The target is a DUF2057 domain-containing protein from Shewanella, possibly just one domain of it.

Target sequence: MMEYVMNMNMNTSILGTTISALALMTSISSHAASITTHDDLNVASINGKNVKFEKLVGLQEGATLIELTYHDLFQDHADDSGHWVRSDPLYLKLNLSANQQYHLTPPDIDNVDEARAFLAQPQVHIHVNGQSKQTVNLMTQSQLLTQLLID

The site combines a leucine-rich helix, Q141 to L149, with the chain end beyond it and neighboring strands and loops. The binder is a 67-residue minibinder with three helices.

Starting sequence: DDDDDDDDELIKKFFKKLIRIFKEIMAFMPSPEDRKKALKDFKKLLKKFMKDRKGRKALIALFLAKQ

This is the structural model for those sequences.
Amino acid sequence: MMEYVMNMNMNTSILGTTISALALMTSISSHAASITTHDDLNVASINGKNVKFEKLVGLQEGATLIELTYHDLFQDHADDSGHWVRSDPLYLKLNLSANQQYHLTPPDIDNVDEARAFLAQPQVHIHVNGQSKQTVNLMTQSQLLTQLLID
Amino acid sequence: DDDDDDDDELIKKFFKKLIRIFKEIMAFMPSPEDRKKALKDFKKLLKKFMKDRKGRKALIALFLAKQ
């Protein structure tokens, strides 16, 4: 982009000045990626650093390991006090692109049996800028450790 | 909590050495069943360390460095 601006070779001082001011403003906000999740998923850490905010913004592009936990409360109509289902940490490897908004959702889970089936083969739907892109398997802690220990 | 970079590097080096020793021990095990059991048991040990924030951070860092 710098070469493109420099190579225009336009003695358009007004246009060149305007482009430079806009480039400065856009460079302040460049490389920002964000991650949001459905309420049933919490982001616990990014690349091993604990997350202290509800929403993850200003993330750098590149290979990223996202730690997620699942939780939900399920109730029957018979005055049940409810059944909590909570997961151990689950891991998503995602290559973040600059200026992209990632939204992570679990499948539709309506009861305890479905939640337990989900945790047996955990998957997340990845939306980029509001568009559904793919479904990806999450790694359990055991799977992550197996990859670390093999080879 | 985010401030102990020296401790983080020492903990990472500890786990790197522990994993290397484990791999060396496994390489001398003759039975595939014994190696599979040893891997399972060692993963259980490492999972306990992953309950601790610093242990989890170190093991994740080693995983990322391998990728």

All structures here are computer models, and binding effects are predicted from them rather than measured. Each step mutates the working design, the best so far, and is compared with it.

What does Q67->Y do? The binder's terminal Q67 hydrogen-bonds to target K93. The mutation is expected to hurt badly. No reliable pose emerges, so the cause is uncertain, though tyrosine may be too bulky to preserve that bond.

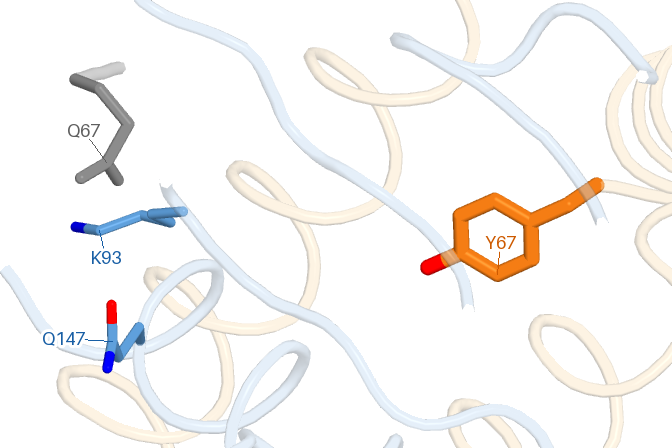
Q67->Y overlaid on the earlier pose near target K93 and Q147, with the old side chain gray, the new orange and target residues blue. Here and below, any dashes link polar atoms that lie close in one sampled model; a bond that most other predictions lack is treated as absent in the text.

How does F63->I fare? In helix 3, F63 lies against target L65, K93, M139, L144 and Q147. This variant is less likely to bind, by the model. Isoleucine reaches only target L144 and L148, suggesting it is too small to bridge strands and helix.

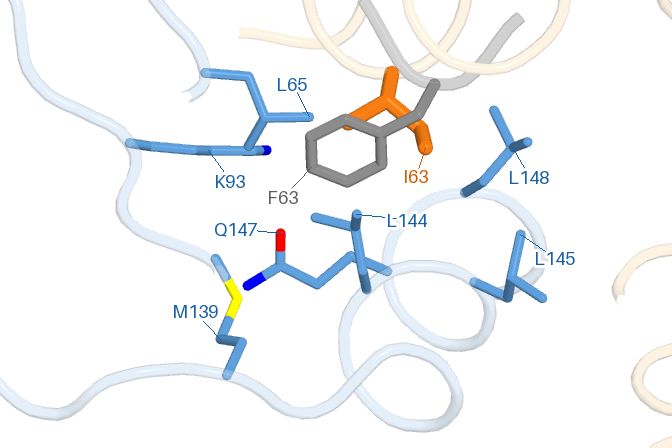
F63->I with target L65, K93, M139, L144 and L148.

What about K43->S/L46->I/F63->W? In helix 2, K43 hydrogen-bonds to target S142 and T146, while L46 meets target L145 and L149; F63 spans strands and helix. The predicted effect is negative. Tryptophan keeps the ring's partners and hydrogen-bonds to target Q147, but serine loses its bonds and isoleucine loses target L149. Those losses may outweigh any gain.

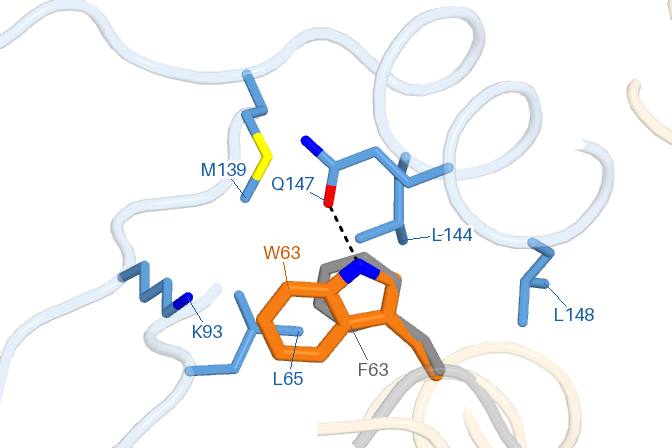
F63->W with target L65, K93, M139, L144 and Q147.

What happens with L46->F alone? The old leucine rests on target L145 and L149. The predicted effect is about neutral, and the starting design stays. Phenylalanine keeps both partners, so this hydrophobic patch seems to accept a ring without rewarding it.

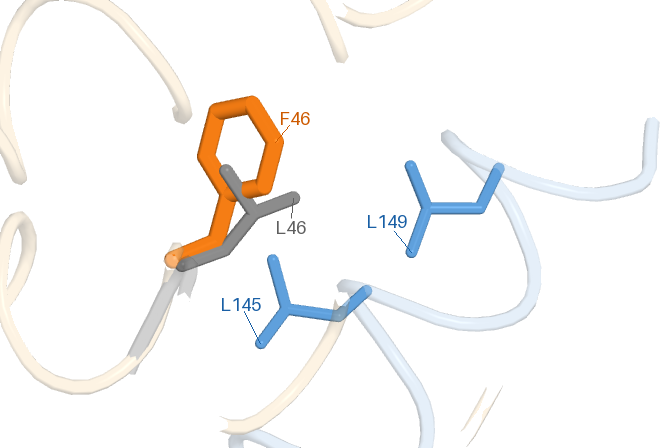
L46->F with target L145 and L149, the old binder overlaid on the new pose.

How does K23->E/L46->V/L64->M compare? K23, in helix 1, touches target L149, as does L46, while L64, in helix 3, touches target N47. By the model, the variant is much less likely to bind. Methionine finds target L65, but glutamate and valine both lose target L149. Exposing that leucine may be costly, as may placing an acid near target D151.

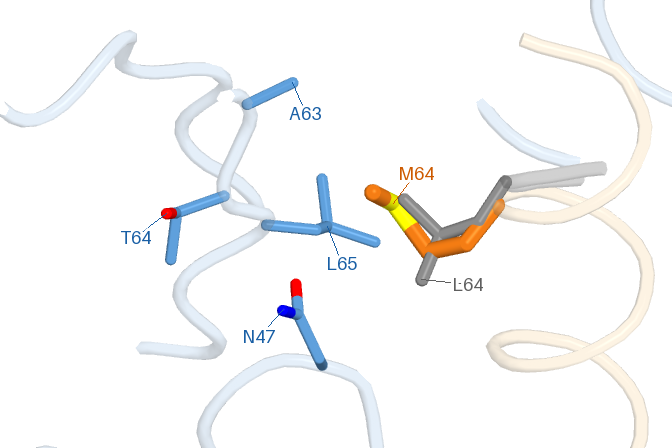
L64->M with target N47, A63, T64 and L65.

What follows from L46->Y/L62->D/L64->F? L46 covers target L145 and L149, L62 in helix 3 grazes target L148, and L64 meets target N47. The predicted effect is strongly negative, with no dependable pose. Polar groups beside the target's leucines could be responsible, but the mutations cannot be separated.

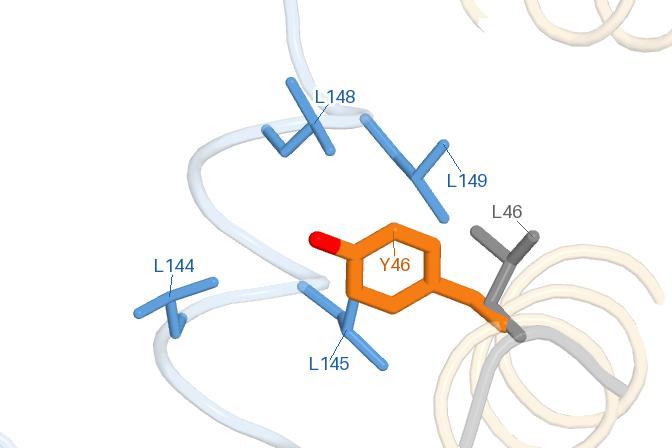
L46->Y overlaid on the earlier pose near target L145 and L149.

And L39->Q/L46->I/K66->F? L39, in helix 2, and L46 both touch target L149. K66, ending helix 3, hydrogen-bonds to the backbone of target Q147, L148 and I150. The combination is expected to hurt greatly. Glutamine retains target L149, isoleucine loses it, and phenylalanine merely rests on target D151. A likely cost is lysine's amine, well suited to the free carbonyls at a helix end.

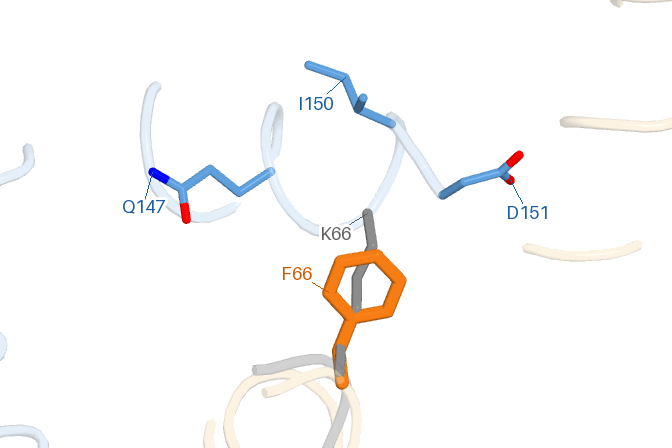
K66->F with target Q147, I150 and D151, the old binder overlaid on the new pose.

What does K47->I change? K47, in helix 2, only brushes target D88, Q141 and L145. The mutation is expected to help, and it enters the working design. Isoleucine settles against target S142 and L145, probably extending the hydrophobic face where a flexible, charged side chain contributed little.

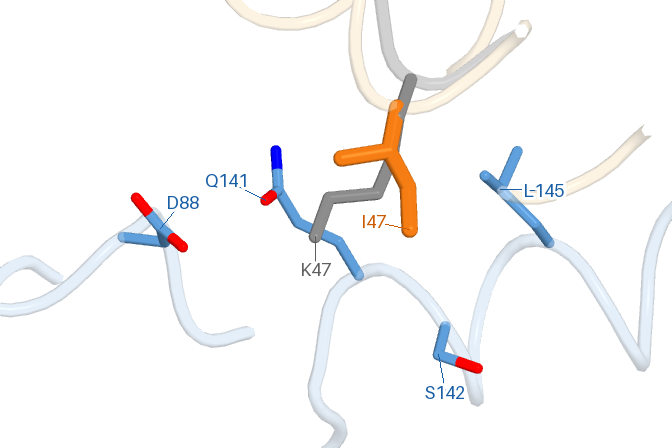
K47->I with target D88, Q141, S142 and L145.

How does K54->R turn out? K54, in helix 3, has no lasting contact with the target. Predicted binding is essentially unchanged, and lysine stays. Arginine also finds no partner and keeps the same charge, which probably explains the tie.

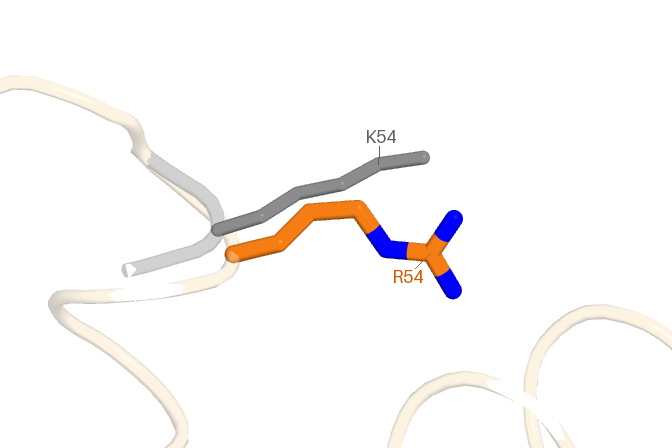
K54->R, with no target residue near enough to draw.

What about I19->W? In helix 1, I19 sits against target L148 and L149. This variant is far less likely to bind, by the model. Tryptophan keeps only target L149, and binder K23 and L62 lose their leucine partners too, suggesting that the large ring crowds the fit.

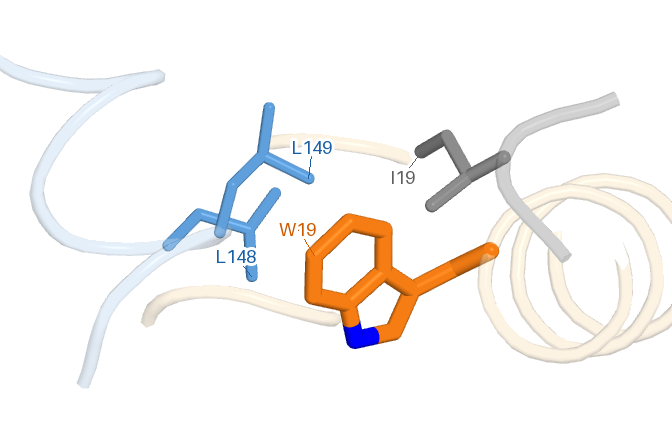
I19->W with target L148 and L149.

Where does F42->M/L46->I/F63->D lead? F42, in helix 2, and L46 touch target L149, while F63 reaches target L65, K93 and M139. The predicted effect is sharply negative. Methionine and isoleucine keep their partners, and aspartate forms a salt bridge with target K93 but loses L65 and M139. Charge pairing seems a poor substitute for the ring, although this step does not isolate it.

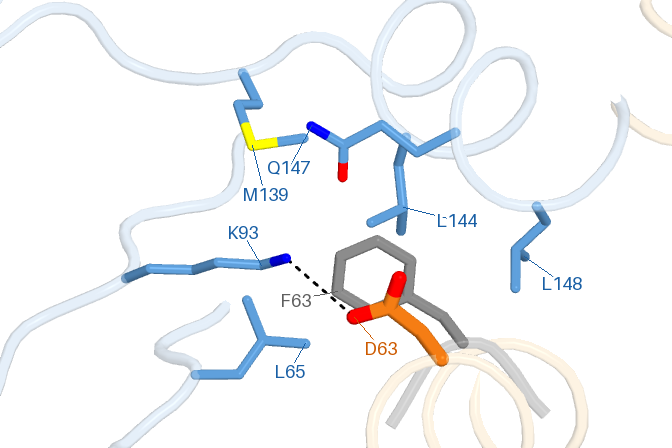
F63->D with target L65, K93, M139 and L144.

What is the effect of I47->Q/L62->Y/L64->Y? I47 contacts target S142 and L145, L62 meets target L148, and L64 meets target N47 and L65. The set is expected to hurt severely, and the model finds no convincing pose. Lost hydrophobic cover or crowding by the tyrosines might be to blame.

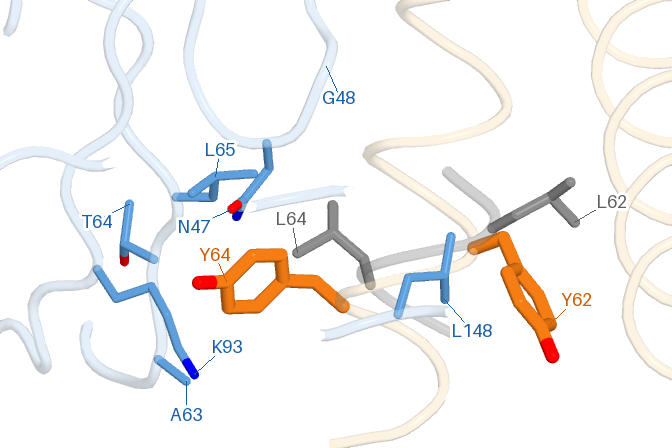
L64->Y and L62->Y with target N47, L65 and L148.

How does R56->S/A61->Q/L64->M fare? Along helix 3, R56 forms a salt bridge with target E67, A61 has no stable partner, and L64 touches target N47 and L65. The variant is more likely to bind, by the model, and becomes the working design. Serine gives up the bridge, glutamine grazes target N47, and methionine lies on target T64 and L65. Binder K57 and I60 gain contacts with target G48 and N47, respectively. Helix 3 may sit better, but no single mutation can be credited, and L64->M also appeared in an unfavorable combination.

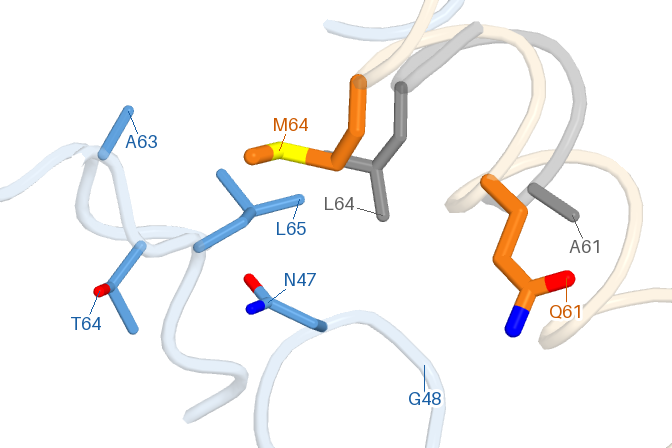
L64->M and A61->Q with target N47, T64 and L65.

What does K57->S do? K57, in helix 3, leans on target G48. It is expected to make little difference, so lysine remains. Serine hydrogen-bonds to that glycine's backbone, apparently an even trade.

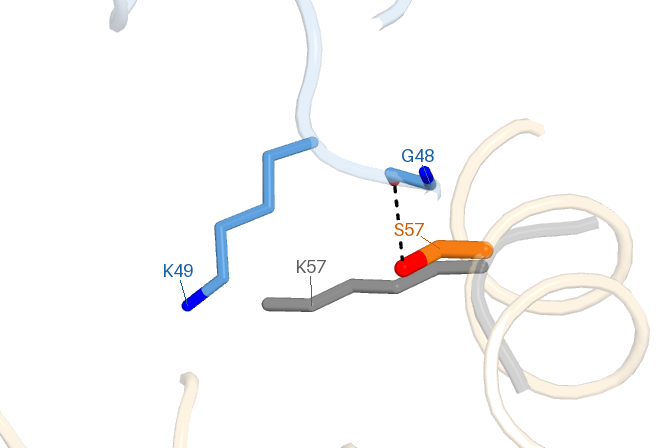
K57->S with target G48 and K49.

What comes of F42->W/R53->H/K66->M? F42 touches target L149, and R53, in helix 3, skims target N50. K66 makes its backbone bonds and now a salt bridge with target D151. The predicted effect is heavily negative. Histidine hydrogen-bonds to target N50, but tryptophan hardly reaches target L149 and methionine keeps only target L148. Losing lysine's polar contacts is again a plausible cause.

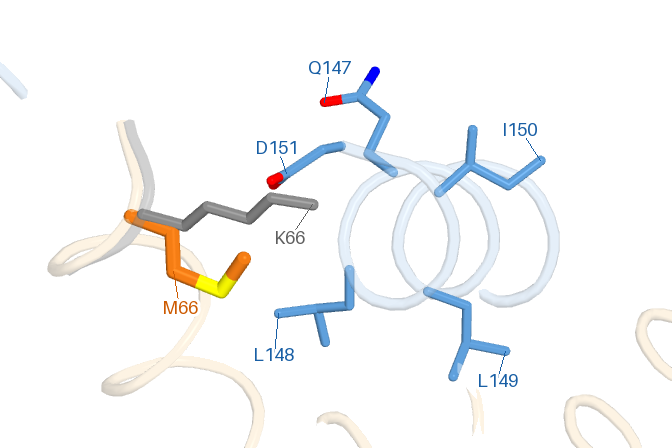
K66->M with target Q147, L148, I150 and D151.

And L59->M/I60->L/F63->N? In helix 3, L59 brushes target L148, I60 meets target N47, G48, L65 and Y91, and F63 bridges strands and helix. By the model, this variant is much less likely to bind. Without a trustworthy pose the cause is unclear, though a small polar residue replacing the ring fits earlier losses at binder position 63.

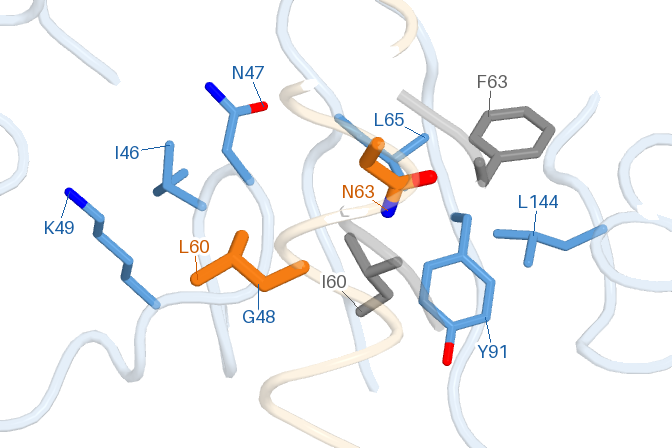
F63->N and I60->L overlaid on the earlier pose near target N47, G48, L65, Y91 and L144.

The best design overall carries K47->I/R56->S/A61->Q/L64->M. It is more likely to bind than the start, by the model, and its interface is confidently predicted.

Final sequence: DDDDDDDDELIKKFFKKLIRIFKEIMAFMPSPEDRKKALKDFKKLLIKFMKDRKGSKALIQLFMAKQ

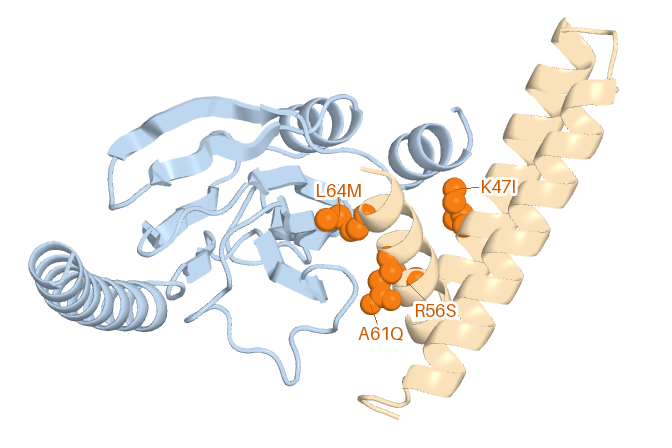
The final complex, with the target pale blue, the binder pale orange and side chains changed from the start as orange spheres.

So what does this target want? The predictions favor hydrophobic cover for target L145, L148 and L149, supplied by binder I19, L39, F42, L46, I47 and M50, with phenylalanine tolerated at 46. On the strand side they favor binder F63, supported by I60 and M64. The best design's polar anchors are binder K43 at target S142 and T146, K66 at the helix end and target D151, and Q67 at target K93, with K23 also pairing with target D151. Binder positions 54 and 57 accept the swaps tried, and the salt bridge from 56 appears dispensable. The predictions argue against tryptophan at binder position 19, tyrosine at 67 and smaller residues at 63, and, from combined mutations only, against giving up the lysines at 23, 43 and 66.